The starting design was a 120-residue nanobody that sat against the strands of an acetyltransferase from Clostridium, making much of its contact through CDR3, while CDR2 reached a helix. Every structure and binding effect described here was computed, and none was measured.

Target sequence: MAEIKEGNHKFYIGADEDNIKAVVTYMDSGENNIILDHTFVSPELRGKNIGQQLVKRVVDFARQHNKKIIPQCWFAEEEFVSHKEYEDVWFK

Starting nanobody: QVQLQESGGGLVQAGGSLRLSCAASGSDFELIIVDWDRQAPGKQRELVATIELEGETRYADSVKGRFTISRDNAKNTVYLQMNSLKPEDTAVYYCNALVIDSSGRFDTYWGQGTQVTVSS

Folding the sequences together gives this model.
């Protein structure tokens, strides 16, 4: 079973950071925010809600570190729109 | 390490056209997702257009039908063709990219931005 791992400014599925099959990336935006800038899922992993799981992992990270998320990726923005439980970390 | 360089900005009259370029340089990399963003004075940065490696594109509603994103993989360059420009399109335009290197490592890179000014 694929496990989401933490890398440098990313969360990913893959054997290690040199063998990534799916990834979400972020960058720091000041002290209290992160920008979720890309979500990528390899074609062989599509249709398995991997993208949704990656976005949730960023949400969990933001909650743990008292940060807000600026979704700068349309997939992520659509996830935030459709999940009102993410409102606590959504920087609008 | 990859660097992104925007170019093609400038002053143009309303109704005119500009073509922005985002040139990527470095060794042994591939552009997976490239975005154009823009930021006008006093406004938040907004996503304008996206192109993925497989050629799929998406646009903000405010630019659909006027802007076209395209890529030239041989030159590692992504373009934003901007037609029927309006004063509301005035902003600094940024490119950013999710990049994979030859070892399979993913990283995101951002350009410095290029100013577009549309006068009436």
């Amino acid at each position: 079973m694929a496990e989401i791992k933490e890398g440098n400014h990313k969360f990913y599925i893959g054997a290690d950071e040199d063998n990534i099959k799916a990834v979400v990336t972020y960058m720091d935006s000041g002290e209290n925010n992160i920008i979720l800038d890309h979500t990528f899922v390899s074609p062989e992993l599509r249709g398995k809600n991997i993208g949704q799981q990656l976005v949730k992992r960023v949400v969990d990270f933001a909650r743990q570190h008292n940060k807000k998320i600026i979704p700068q990726c349309w997939f992520a923005e659509e996830e935030f729109v459709s999940h009102k439980e993410y409102e606590d970390v959504w920087f609008k | 390490q990859v660097q992104l360089q925007e170019s093609g900005g400038g002053l143009v009259q309303a109704g005119g056209s500009l073509r922005l370029s985002c040139a990527a340089s470095g060794s042994d990399f591939e552009l997976i997702i490239v975005d154009w963003d823009r930021q006008a004075p006093g406004k938040q940065r907004e996503l304008v257009a996206t192109i993925e490696l497989e050629g799929e594109t998406r646009y903000a509603d405010s630019v659909k039908g006027r802007f076209t994103i395209s890529r030239d993989n041989a030159k590692n360059t992504v373009y934003l063709q901007m037609n029927s420009l309006k004063p509301e399109d005035t902003a600094v335009y940024y490119c950013n990219a999710l990049v994979i290197d030859s070892s399979g490592r993913f990283d995101t890179y951002w350009g410095q931005g290029t100013q577009v000014t549309v006068s009436s």

Residues are numbered sequentially along each chain, not by an antibody scheme. In CDR3, the binder's Phe106 lay on a hydrophobic patch of target Ile20, Val23 and Phe40. Its neighbours formed salt bridges, Arg105 with target Glu17 and Asp18, and Asp107 with target Lys10. The target's His38 was ringed by the binder's Ile33, Asp35, Asn96, Leu98 and Thr108. Binder Leu47, Thr50 and Arg58 leaned on target Trp74, with the arginine also pairing with target Glu78.

Round 1 tried Ile32Gln/Gly104Asn, and with this pair predicted binding improved. Binder Gln32 rested on target Phe40 as the isoleucine had. Position 104, previously only grazing the target, now lay against its Asn19 and made a backbone-to-backbone hydrogen bond with its Ile20. That bond may have anchored CDR3, though either substitution could have contributed. Both entered the running best.

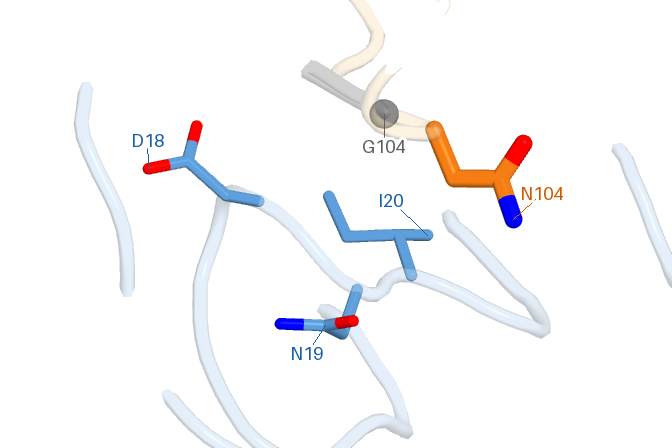
Gly104Asn beside target Asp18, Asn19 and Ile20, with the old residue in gray, the new side chain in orange and the target's residues in blue. In every panel, a dashed line is a polar contact in that particular model; the description keeps to bonds found in a majority of the models.

When the binder took on Leu98Ile/Asn104Thr in round 2, the result was a large predicted loss of binding. Binder Leu98 had touched target His38, and Asn104 had held target Asn19 and Ile20. Both replacements branch close to the backbone and may have fitted poorly, but the variant could not be placed reliably enough to tell. It was dropped.

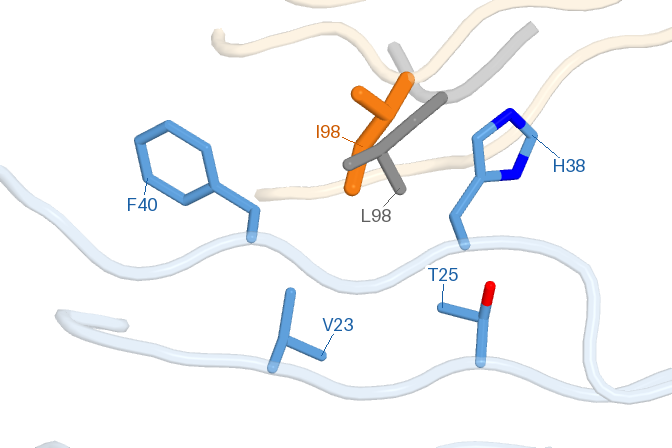
Leu98Ile with target Val23, Thr25, His38 and Phe40.

In round 3, Arg58Trp/Asn104Tyr seemed to leave computed affinity far lower, and the running best stood. No trustworthy pose emerged. Tryptophan cannot reproduce the salt bridge from binder Arg58 to target Glu78, a plausible cost, although the tyrosine's share was unknown.

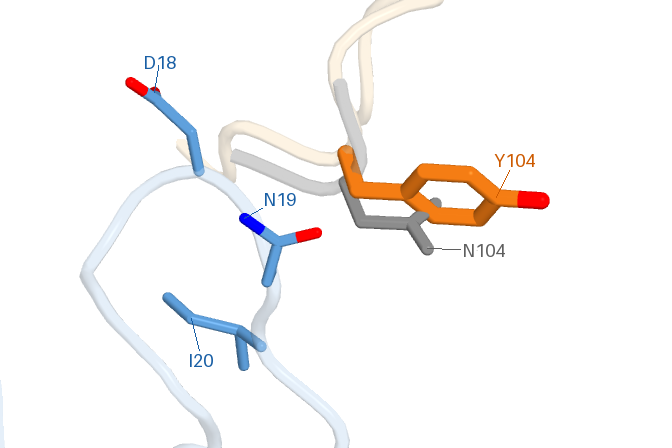
Asn104Tyr with target Asp18, Asn19 and Ile20.

As for Ile33Ser/Ala97Ile in round 4, the nanobody ended up binding far worse in the prediction, with no dependable pose, and the pair was discarded. Serine removed most of the hydrocarbon that binder Ile33 had laid against target His38, while isoleucine added bulk where Ala97 had only brushed that histidine. Either could have upset the fit.

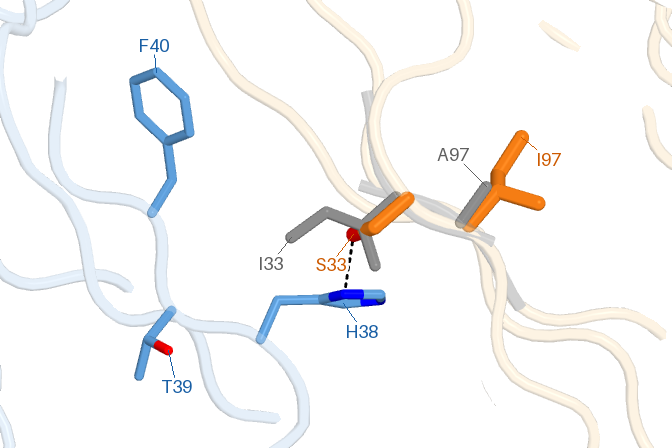
Ile33Ser/Ala97Ile with target His38, Thr39 and Phe40.

Once the binder underwent Ile33Val/Thr108Pro in round 5, its complex was expected to form less readily. Binder Val33 still reached target His38, but Pro108 merely rested on target Thr25, whereas threonine had hydrogen-bonded to both. Proline has neither a hydroxyl nor a backbone NH to donate. Binder Asp101 and Asp107 also came near target Asp18 and Glu17, respectively, possibly adding repulsion. Neither substitution was kept.

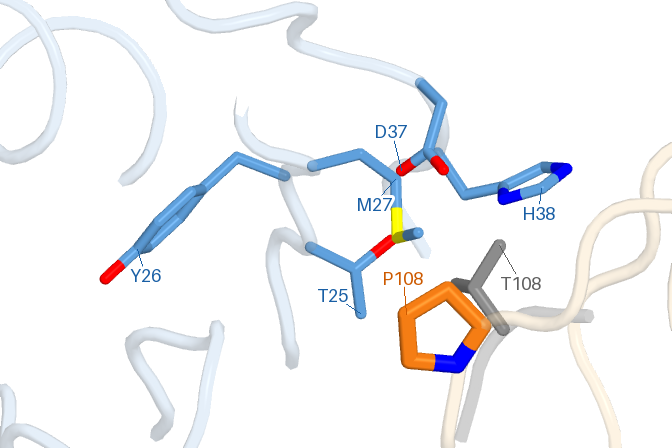
Thr108Pro with target Thr25, Met27, Asp37 and His38.

With Ile100Val/Asn104Gly in round 6, modelled binding improved, giving a new running best. The restored glycine gave up contact with target Asn19 but kept the backbone bond to target Ile20, so that bond did not require asparagine. Binder position 100 had no lasting contact before or after. The contacts did not explain the gain.

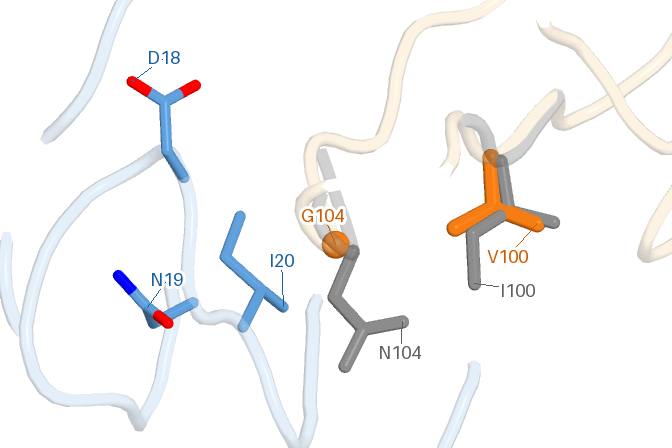
Ile100Val/Asn104Gly with target Asp18, Asn19 and Ile20.

Round 7 gave the binder Ile33Tyr/Ala97Arg, and the result was a steep fall in predicted binding. Both substitutions put larger side chains at positions that had bordered target His38. Crowding was a reasonable guess, but there was no reliable pose to confirm it, and the pair was set aside.

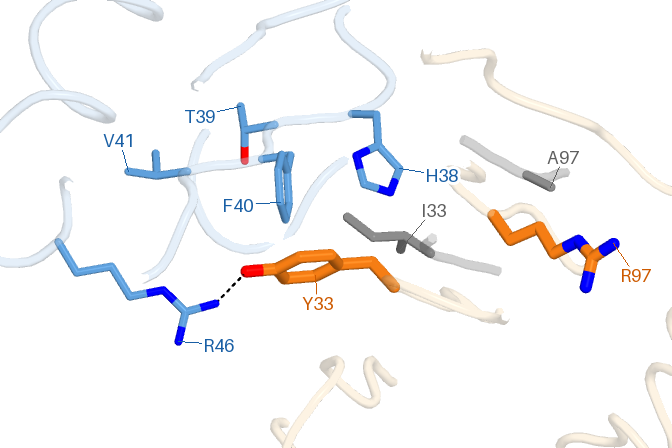
Ile33Tyr/Ala97Arg with target His38, Thr39, Phe40, Val41 and Arg46.

Tyr59Phe/Phe106Arg, in round 8, appeared to leave predicted affinity much lower, and the variant, lacking a convincing pose, went no further. Binder Tyr59 had only skimmed target Trp74, whereas Phe106 had covered target Ile20, Val23 and Phe40. Putting a charge on that greasy patch was the likelier culprit, though this round did not isolate it.

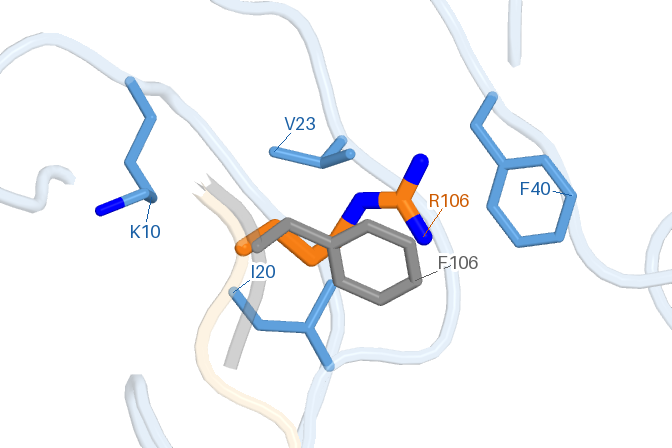
Phe106Arg, laid onto the earlier design's pose, with target Lys10, Ile20, Val23 and Phe40.

As for round 9's Ala97Thr/Thr108Met, the design ended up with far worse computed binding and was not retained. Binder Thr97, like alanine, hardly met target His38. Met108 lay against target Thr25 and Asp37 without threonine's hydrogen bonds to Thr25 and His38, and binder Leu98 lost touch with target Phe40. A long nonpolar side chain probably suited this polar spot poorly.

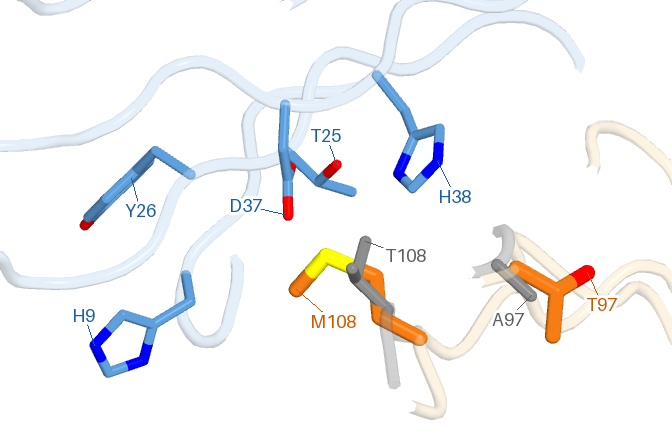
Ala97Thr/Thr108Met with target Thr25, Asp37 and His38.

After the binder underwent Gly104Phe/Arg105Tyr in round 10, the complex was predicted to form about as readily as before. Binder Phe104 kept the backbone bond to target Ile20 and added contact with Asn19. Tyr105 surrendered the salt bridges to target Glu17 and Asp18, but still lay against Glu17 and hydrogen-bonded to target Lys10, whose like charge had been close to the arginine. Among other shifts, binder Asp107 lost its salt bridge to that lysine. Gains and losses apparently cancelled, and the running best was unchanged.

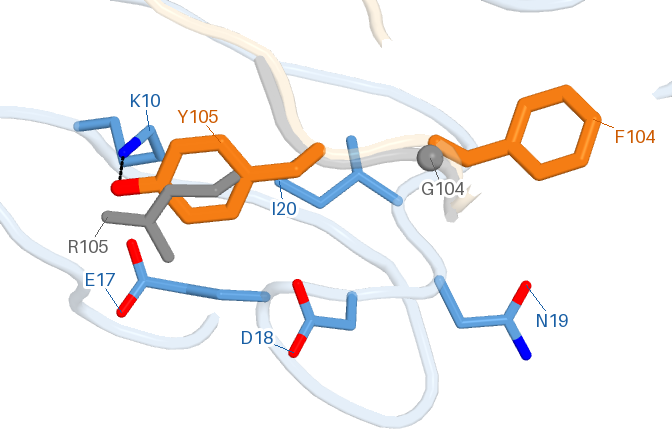
Gly104Phe/Arg105Tyr with target Lys10, Glu17, Asp18, Asn19 and Ile20.

With Arg105Gln alone in round 11, predicted binding weakened sharply, so arginine stayed. The neutral glutamine scarcely reached target Glu17 and Asp18. It seemed to forfeit both salt bridges and packing without the compensation seen in the previous round.

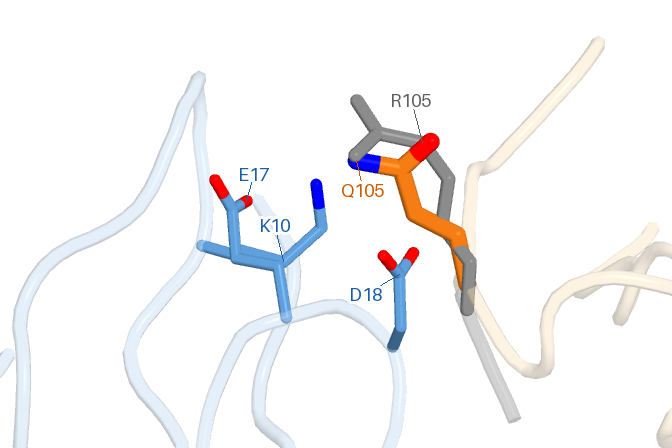
Arg105Gln with target Lys10, Glu17 and Asp18.

When the binder took on Thr50Asp/Arg105Glu in round 12, the result was a heavy loss of modelled binding. Binder Glu105 set a negative charge beside target Glu17 and Asp18, presumably turning attraction into repulsion. Asp50 also gave up most of threonine's contact with target Trp74, and binder Thr108 lost its hydrogen bonds to target Thr25 and His38. The blame could not be divided, and both substitutions were dropped.

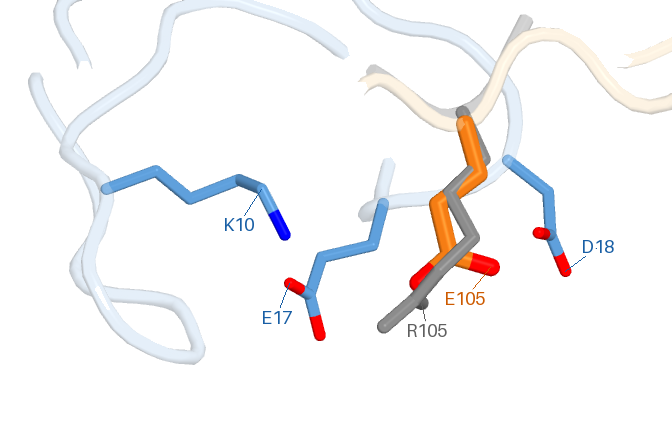
Arg105Glu with target Lys10, Glu17 and Asp18.

In round 13, Thr108Ser seemed to leave computed affinity higher, and it joined the running best. Serine keeps threonine's hydroxyl but lacks its methyl group. It hydrogen-bonded to target Asp37 in place of Thr25 and His38, while still resting on Thr25, and binder Asn96 gained a bond to the same aspartate. The smaller side chain may have let both residues engage that carboxylate, a strong hydrogen-bond acceptor.

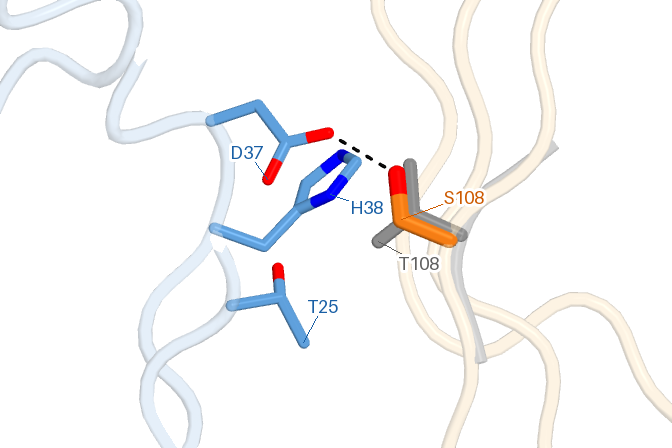
Thr108Ser with target Thr25, Asp37 and His38.

As for Ile33Gly in round 14, the nanobody ended up far worse in predicted binding, and isoleucine was retained. Glycine traded side-chain packing on target His38 for a backbone hydrogen bond. Binder Asp35 lost its own bond to that histidine, and binder Gln32 and Leu98 both came off target Phe40. This suggested that Ile33 supported its neighbours' contacts as well as its own.

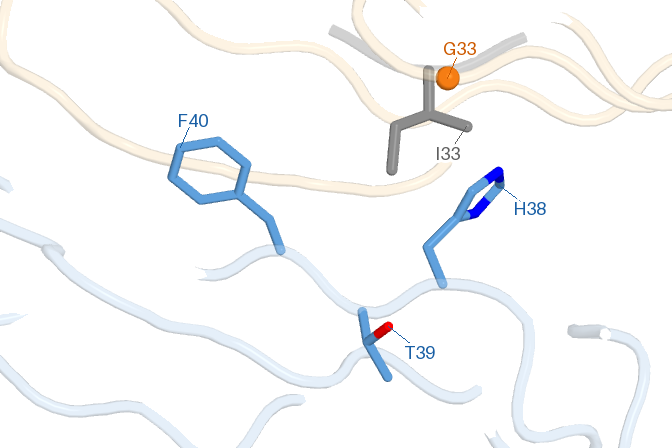
Ile33Gly with target His38, Thr39 and Phe40.

Once the binder underwent Phe106Glu in round 15, the complex was expected to form far less readily, and the substitution was rejected. No credible pose was found. A carboxylate is costly to strip of water and was probably a poor replacement for the ring on target Ile20, Val23 and Phe40. Together with round 8, this suggested that the patch disfavored either charge.

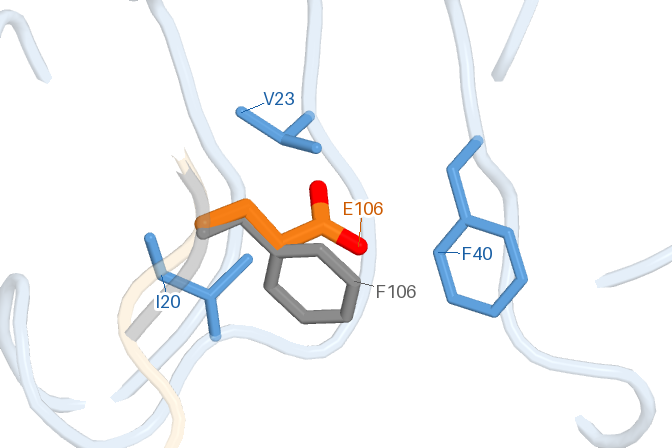
Phe106Glu, laid onto the earlier design's pose, with target Ile20, Val23 and Phe40.

With Gln32Leu/Ser108Thr in round 16, modelled binding weakened greatly, and the running best stood. Binder Leu32 still touched target Phe40, while Thr108 bonded to target Thr25 and His38 instead of Asp37. The bonds from binder Asn96 to target Asp37 and from binder Gly104 to target Ile20 also vanished. Undoing round 13 probably explained part of the loss, and leucine may have added to it.

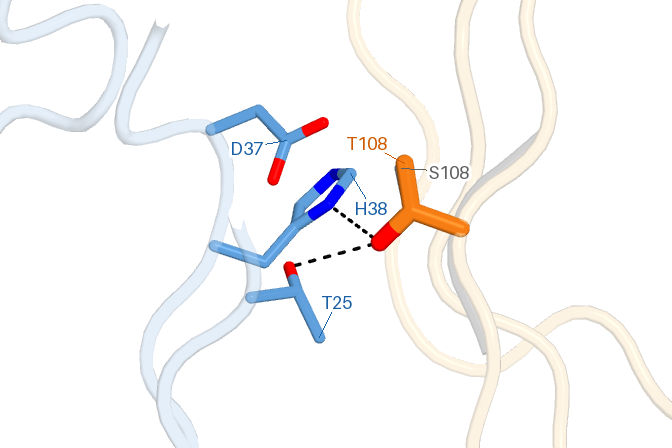
Ser108Thr with target Thr25, Asp37 and His38.

The best design overall came from round 13 and carried Ile32Gln/Ile100Val/Thr108Ser, position 104 having returned to glycine. It was predicted to bind far better than the start, with a confidently modelled interface.

Final nanobody: QVQLQESGGGLVQAGGSLRLSCAASGSDFELQIVDWDRQAPGKQRELVATIELEGETRYADSVKGRFTISRDNAKNTVYLQMNSLKPEDTAVYYCNALVVDSSGRFDSYWGQGTQVTVSS

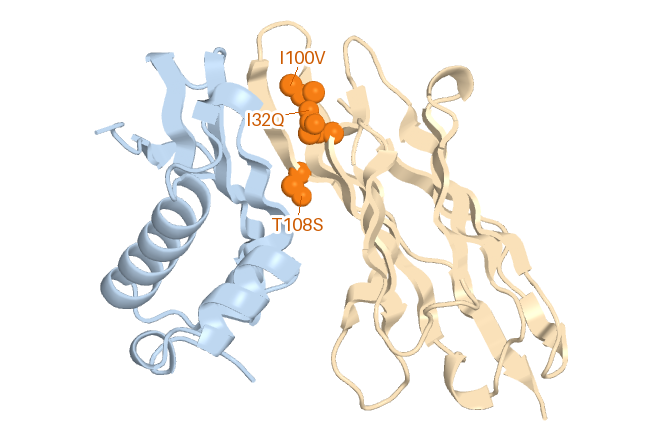
The whole final complex, with the target in pale blue, the binder in pale orange and the side chains of Ile32Gln/Ile100Val/Thr108Ser as orange spheres.

Against this target, the predictions favored a hydrophobic ring at binder position 106, covering target Ile20, Val23 and Phe40, and arginine at 105, facing target Glu17 and Asp18. Tyrosine at 105 broke even when accompanied by Phe104. Around target His38 they favored the binder's aliphatic Ile33 and Leu98, a hydrogen-bonding Asp35 and a small Ala97. Serine at 108, joining Asn96 in bonding to target Asp37, was the only gain traced to a single substitution, since Gln32 and Val100 each arrived with a partner. Glycine sufficed for the backbone bond at 104, and binder Leu47, Thr50 and Arg58 remained on target Trp74, with the arginine paired to target Glu78.

The clearest things to avoid in the binder, by these predictions, were glutamate at 106, glutamine at 105 and removal of the side chain at 33. Paired substitutions also argued, less directly, against arginine at 106, an acid at 105, proline or methionine at 108, extra bulk at 97 and loss of the positive charge at 58.